User: How does a small protein grip a site crowded with arginines, yet also lined with acidic and nonpolar side chains? The target is a nucleotidyltransferase from Actinomycetota, and the design is a 63-residue minibinder.

Target: MKHDSQEFAAIAERGTILRCQVGSGLHGTAVAGQDDRDEMGICVEPPEYVIGLRRFEQYIFRTQPEGVRSGPGDLDLTVYSLRKWLRLALAGNPTVLLPLFVPESEIVRIDELGHEIRANPEMVVSRVAGKRFQGYLRAQRSRMLGLRGRHTNRPELIEKYGFDTKFAMHMVRLGVQGVELLETGRITLPVPEPWLTWLRDLRQGRRTKDEALEAAEELENKLAKLADSSPLPERGDENRANAWLVRAYERAWSRAA

Starting binder: MKEEKRKEAKEAYKRFIKSGADNEIEYWEAAFALGDYLSSEKLADQLVATFDFDFIEELVEEI

Predicted starting complex, target first:
Amino acid sequence: MKHDSQEFAAIAERGTILRCQVGSGLHGTAVAGQDDRDEMGICVEPPEYVIGLRRFEQYIFRTQPEGVRSGPGDLDLTVYSLRKWLRLALAGNPTVLLPLFVPESEIVRIDELGHEIRANPEMVVSRVAGKRFQGYLRAQRSRMLGLRGRHTNRPELIEKYGFDTKFAMHMVRLGVQGVELLETGRITLPVPEPWLTWLRDLRQGRRTKDEALEAAEELENKLAKLADSSPLPERGDENRANAWLVRAYERAWSRAA
Amino acid sequence: MKEEKRKEAKEAYKRFIKSGADNEIEYWEAAFALGDYLSSEKLADQLVATFDFDFIEELVEEI
């Protein structure tokens, strides 16, 4: 099924329980006049798509045409079904966890169910996230270095700074946030000092590629040690999450009736 | 060049599947190849961040 259809847009519009900014704007690393706006939402889809014959997992919306790079004035939005969002959150997905921790000023829309998931991050947060943050960090490093034939589609950054400073910034940010999550069970947003200034400097070419690689290696080593020593549980509370999910769908469907 | 990128995306996905569908390196290689073909870095980032088997399979089938 198409992810950007009018059918899916209507599901997202009617069922959203939480929608917020994500991406560079949320992290505090956006550069004025250069970045688009990224948003993520969570919605409860109608019964036809859960116990019926139709299927919905996410709605994806972009203001720009297919194949056109995002820029200032553009919006990229992904709205997950609640059960898909929950599955990804239990799996420790670094991006899907962000709505749990965004400041209220970054929330576009929220209802009772959205408030419940934000009030209970321990339902999904676990040591499982450590591997996801490490994997995502490694992927950003590979893209920045051009390994395995994958290069940036930001040649202007290579020409200006000698490396893709945006991938470098994401690489270090993921390390910072992964360590914080494993140490505390939370992610502070926007990125707190001293890392906020450090990351902004990196993105804008005031720190070297080698400094970024060194920071990422140090953070990755911390993540590896935290895999054993983190105070977080080994896995999310799947039984609690599943029970809440069933009731959340029942409540949402009763309100729509 | 577009057809070459399409073939590369399909081949990267096949390698991921042959790896038992659990090899992280083969997975994000497929995600990058899809992002290259579709000219969408954000889609590649979403795939990498989520490790979403169903979504990546759906995208590969659509191309």

Expert: It must match both charge and shape, since burying a polar group without a partner costs energy. Every structure and outcome here is a model's prediction, plausible but unmeasured. Each mutant is built on the incumbent, the best design so far, and compared with it.

User: Binder Ser40, in a loop, grazes target Arg62. Would the serine 40 to tryptophan mutant bind less well than the start?

Expert: Yes, less well, by prediction. No reliable pose emerges; perhaps the indole lacks room.

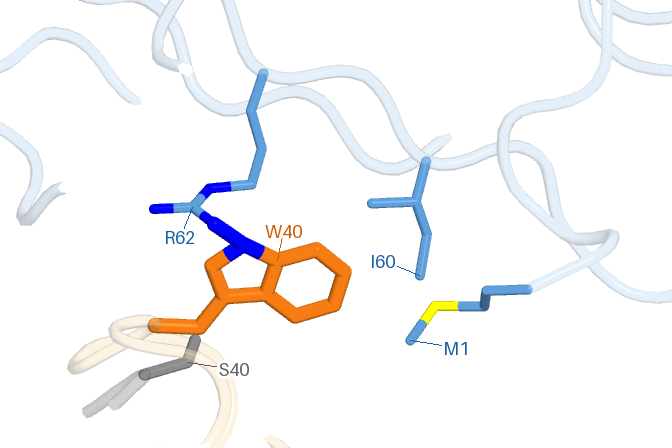
Serine 40 to tryptophan near target Met1, Ile60 and Arg62, with the old side chain gray, the new orange and target residues blue. Here and below, any dashes link polar atoms that lie close in one sampled model; the text goes by what most predictions agree on, which may be fewer bonds.

User: In binder helix 3, Lys42 forms salt bridges with target Asp36, Asp38 and Asp76, while Thr50 rests against target Leu88 and Asn93. Which way, if any, would lysine 42 to histidine plus threonine 50 to isoleucine move binding?

Expert: Downward, in the model. The pose is uncertain. Losing lysine's charge may hurt, but either replacement could be responsible.

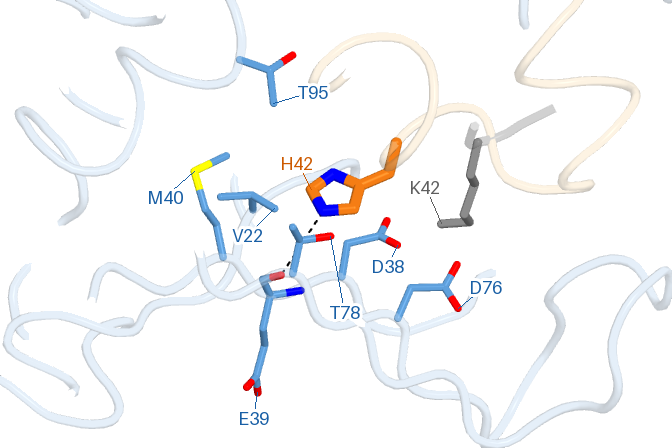
Lysine 42 to histidine near target Asp38, Asp76 and Thr78.

User: Binder Glu24, in helix 2, brushes target Lys131 and Gly135; binder Glu62, in helix 4, brushes target Met1 and His3. Claim: glutamate 24 to threonine with glutamate 62 to alanine improves binding. Agree or disagree?

Expert: Disagree; predicted binding is worse. No dependable pose results, and such light contacts don't explain the loss.

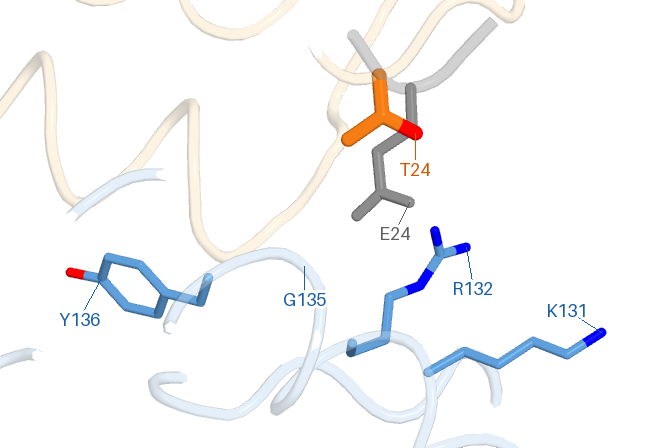
Glutamate 24 to threonine near target Lys131 and Gly135.

User: Binder loop residue Ser39 touches target Gly67, and binder Lys42 pairs with the aspartates. If built, would serine 39 to glutamine with lysine 42 to arginine beat the incumbent?

Expert: Probably not; they're predicted to be even. Gln39 adds contact with target Val68 and a backbone hydrogen bond to target Arg62. Arg42 lies against target Asp38 without the salt bridges, so gains and losses may cancel.

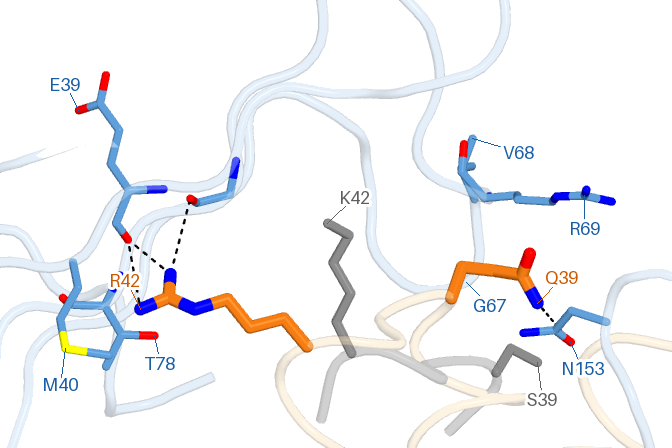
Serine 39 to glutamine and lysine 42 to arginine near target Gly67, Val68 and Asp76.

User: Binder loop residue Asp52 pairs with target Lys84 and Arg87. Classify binding after aspartate 52 to proline: increased, decreased or unchanged?

Expert: Decreased, as computed, with no trustworthy pose. Proline removes the charge and may strain the loop.

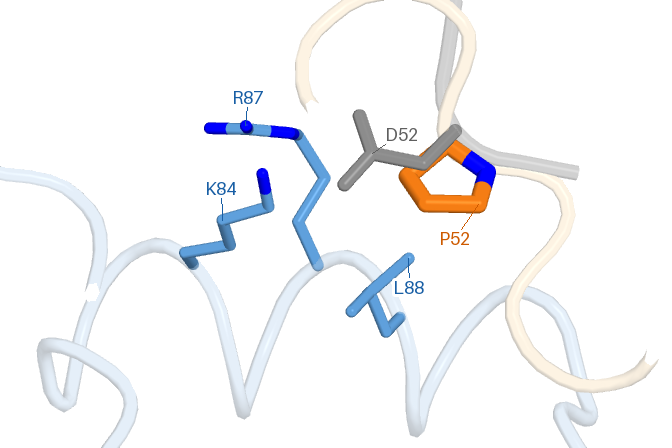
Aspartate 52 to proline near target Lys84 and Arg87.

User: Glu41, in binder helix 3, forms salt bridges with target Arg143 and Arg154. Would the glutamate 41 to glutamine mutant bind less well?

Expert: Yes, weaker binding is expected, and its placement is unclear. Glutamine has nearly the same shape, so the charge probably matters.

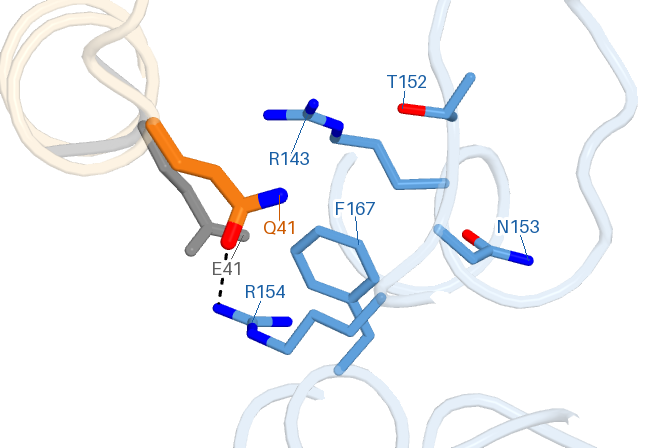
Glutamate 41 to glutamine near target Arg143 and Arg154.

User: Leu38, ending binder helix 2, skims target Glu66 and Gly67; binder Lys42 still holds its aspartates. Where would leucine 38 to tyrosine with lysine 42 to tyrosine move binding?

Expert: Upward, by prediction, making this the incumbent. Tyr38 meets target Met1 and Glu66, and its backbone bonds to target Arg62 and Gly67. Tyr42 lies across target strand residues Asp38, Asp76, Leu77 and Thr78, hydrogen-bonding to the target's Glu39 backbone. A broad ring with a polar tip may suit that surface better than a charge, though neither replacement is tested alone.

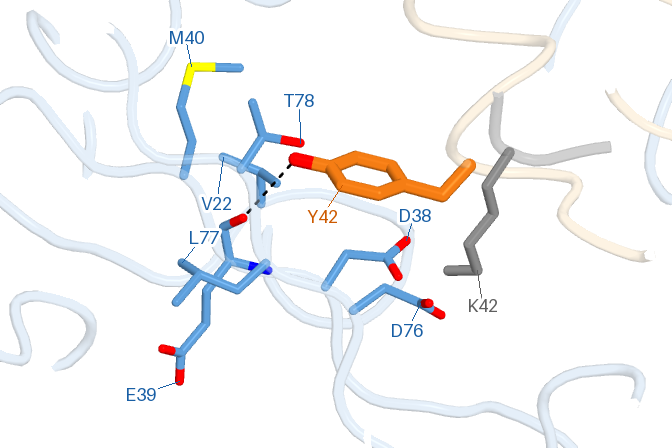
Lysine 42 to tyrosine near target Asp38, Glu39, Asp76 and Thr78.

User: Glu26, in binder helix 2, pairs with target Arg148, and binder Tyr42 covers those strands. Claim: glutamate 26 to aspartate with tyrosine 42 to leucine binds better. Agree?

Expert: Disagree; modelled binding is worse, with no settled pose. Leucine lacks the ring and hydroxyl, although the shorter acid could also contribute.

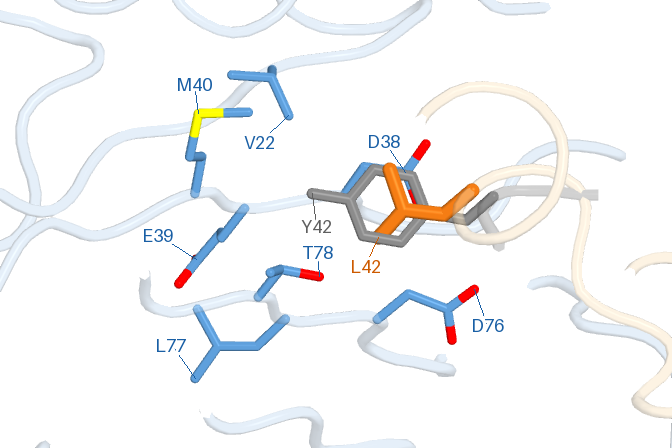
Tyrosine 42 to leucine near target Asp38, Asp76 and Thr78.

User: Binder Glu26 has that salt bridge, and Gln46, in binder helix 3, hydrogen-bonds to target Tyr80. Would glutamate 26 to glutamine with glutamine 46 to leucine, once built, beat the incumbent?

Expert: Probably not; the prediction is about level. Gln26 has no lasting contact, while Leu46 leans on target Thr78. New packing may offset the lost polar bonds. The incumbent stays.

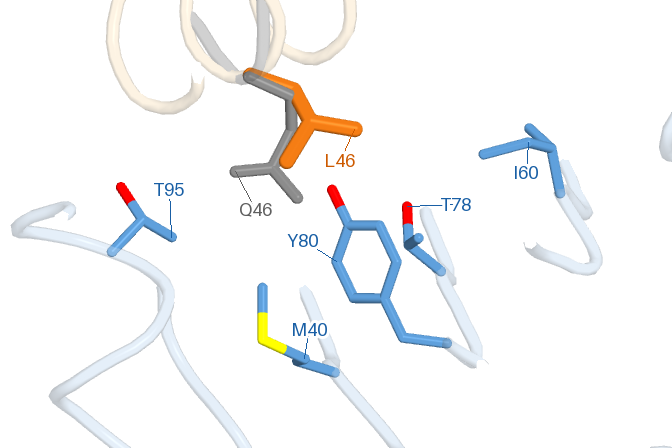
Glutamine 46 to leucine near target Thr78 and Tyr80.

User: Phe55, in binder helix 4, sits against target His3, Gln58 and Ile60; binder Glu26 still pairs with target Arg148. Classify the effect of glutamate 26 to arginine with phenylalanine 55 to valine.

Expert: Predicted binding is greatly decreased, and the pose unresolved. Repulsion between arginines and lost aromatic packing are both plausible causes.

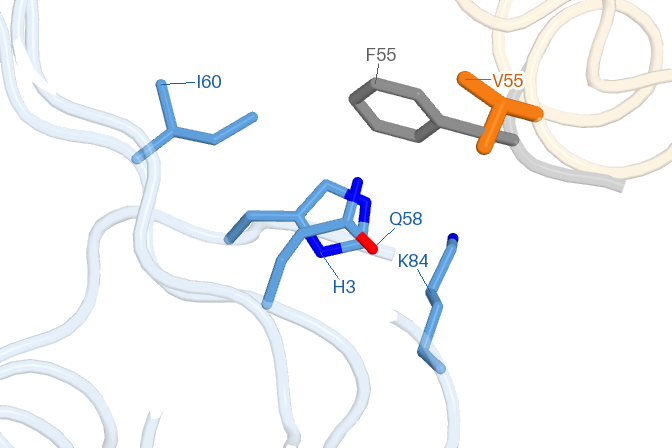
Phenylalanine 55 to valine near target His3, Gln58 and Ile60.

User: In binder helix 3, Gln46 bonds to target Tyr80, while Ala49 touches target Tyr136 and bonds through its backbone to target Asn93. Would glutamine 46 to valine with alanine 49 to valine bind less well?

Expert: Yes, far less well in the model, without a credible pose. Valine's branching suits helices poorly and may crowd position 49.

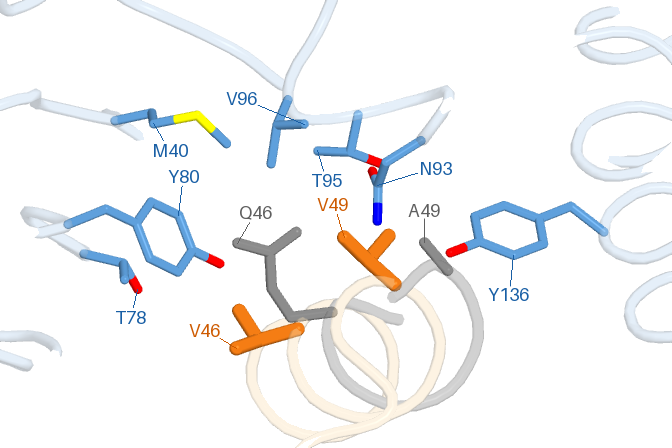
Glutamine 46 to valine and alanine 49 to valine near target Tyr80, Asn93 and Tyr136.

User: Binder loop residue Phe51 rests on target Arg132. In what direction would phenylalanine 51 to asparagine move binding?

Expert: Upward, as computed, so it carries forward. Asn51 keeps that contact and adds a hydrogen bond. The backbones of binder Val48 and Ala49 also bond to the arginine, although Ala49 releases target Asn93. The small amide probably lets the arginine settle among these acceptors.

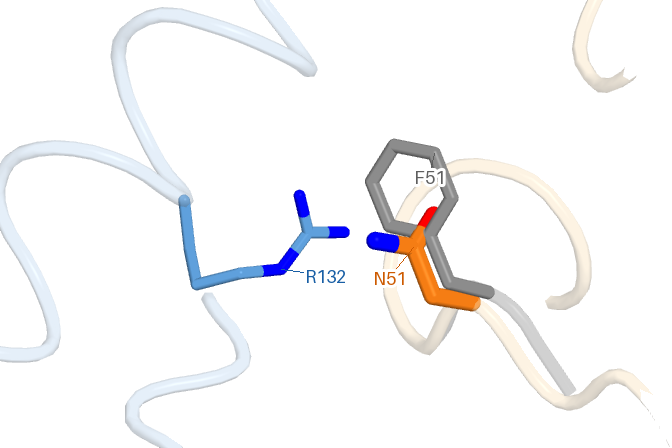
Phenylalanine 51 to asparagine beside target Arg132.

User: Ile25, in binder helix 2, touches target Arg148; Asp45, in binder helix 3, hydrogen-bonds to target Gln140. Claim: isoleucine 25 to glutamate with aspartate 45 to asparagine binds better. Agree?

Expert: Agree, it is predicted to, and becomes the incumbent. Glu25 forms a salt bridge with that arginine; Asn45 keeps the hydrogen bond and meets target Tyr136. Charge pairing, easier burial of a neutral amide, or both may help.

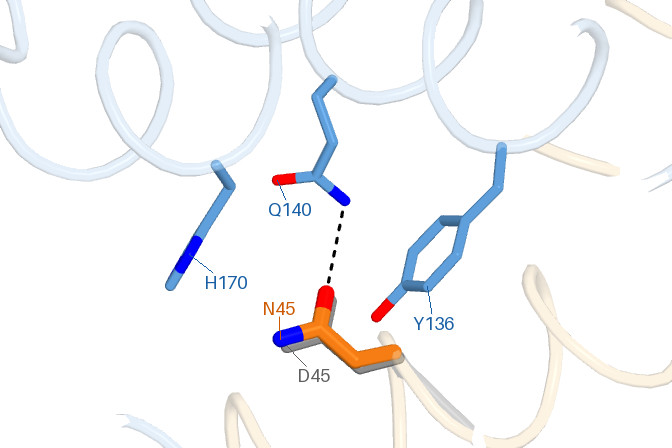
Aspartate 45 to asparagine near target Tyr136, Gln140 and His170.

User: Binder Ala49 now nestles against target Thr95 and Tyr136, its backbone bonded to target Arg132. Classify binding after alanine 49 to lysine.

Expert: Sharply decreased, by prediction. Lys49 gains a salt bridge with target Asp38, but the binder shifts position, suggesting that a long side chain cannot fit the original arrangement.

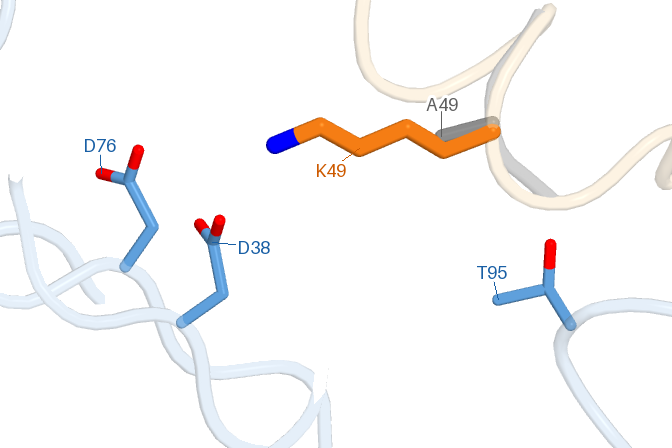
Alanine 49 to lysine near target Asp38, Asp76 and Thr95, with the old binder overlaid on the new pose.

User: Binder Glu41 now engages target Arg154, Lys166 and His170, and binder Tyr42 still covers the strands. If built, would glutamate 41 to tyrosine with tyrosine 42 to arginine beat the incumbent?

Expert: Probably not; it is expected to fall short. Tyr41 contacts target Arg69, Arg143, Arg154 and Phe167, and Arg42 pairs with target Asp38. These apparently fail to repay the lost acid at 41 and ring at 42.

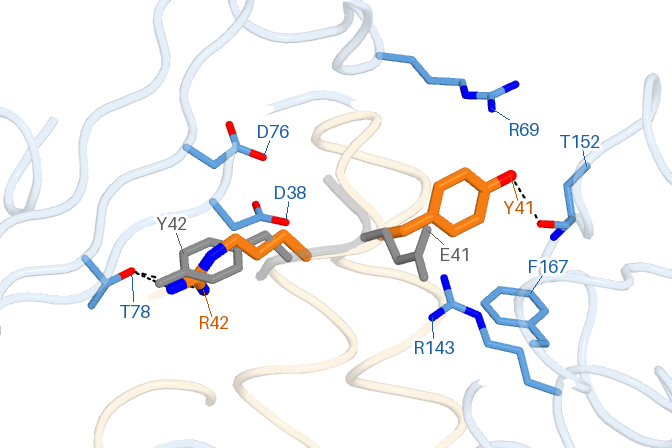
Glutamate 41 to tyrosine and tyrosine 42 to arginine near target Asp38, Arg143 and Phe167.

User: Which design is best overall?

Expert: The one combining isoleucine 25 to glutamate, leucine 38 to tyrosine, lysine 42 to tyrosine, aspartate 45 to asparagine and phenylalanine 51 to asparagine. It is predicted to bind far better than the start, with a confidently modelled interface.

Final binder: MKEEKRKEAKEAYKRFIKSGADNEEEYWEAAFALGDYYSSEYLANQLVATNDFDFIEELVEEI

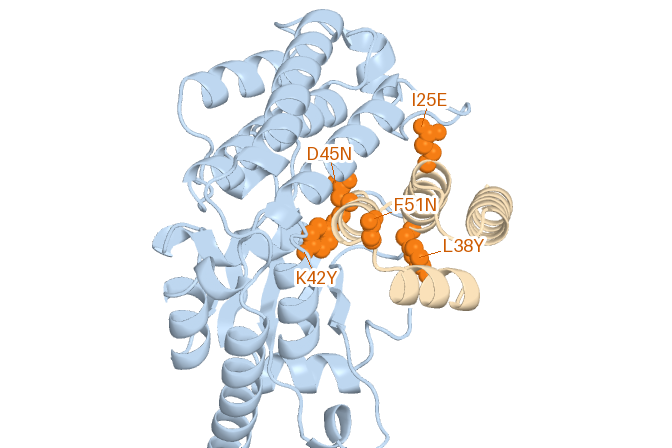
The final complex, with the target pale blue, the binder pale orange and side chains differing from the start as orange spheres.

User: What does this target want from a binder?

Expert: The predictions favor an acid at binder position 41, a small residue at 49, a hydrogen-bonding amide at 51 and aspartate over proline at 52, each supported by a single replacement. Paired replacements point, less separably, to tyrosines at 38 and 42, glutamate at 25, asparagine at 45 and phenylalanine at 55. Binder Trp28 and Phe32 also supply packing, though neither is varied.

The predictions disfavor bulk at 40 or 49, and possibly a positive charge facing target Arg148 or valine at binder position 46. A new salt bridge is not expected to rescue a side chain that doesn't fit.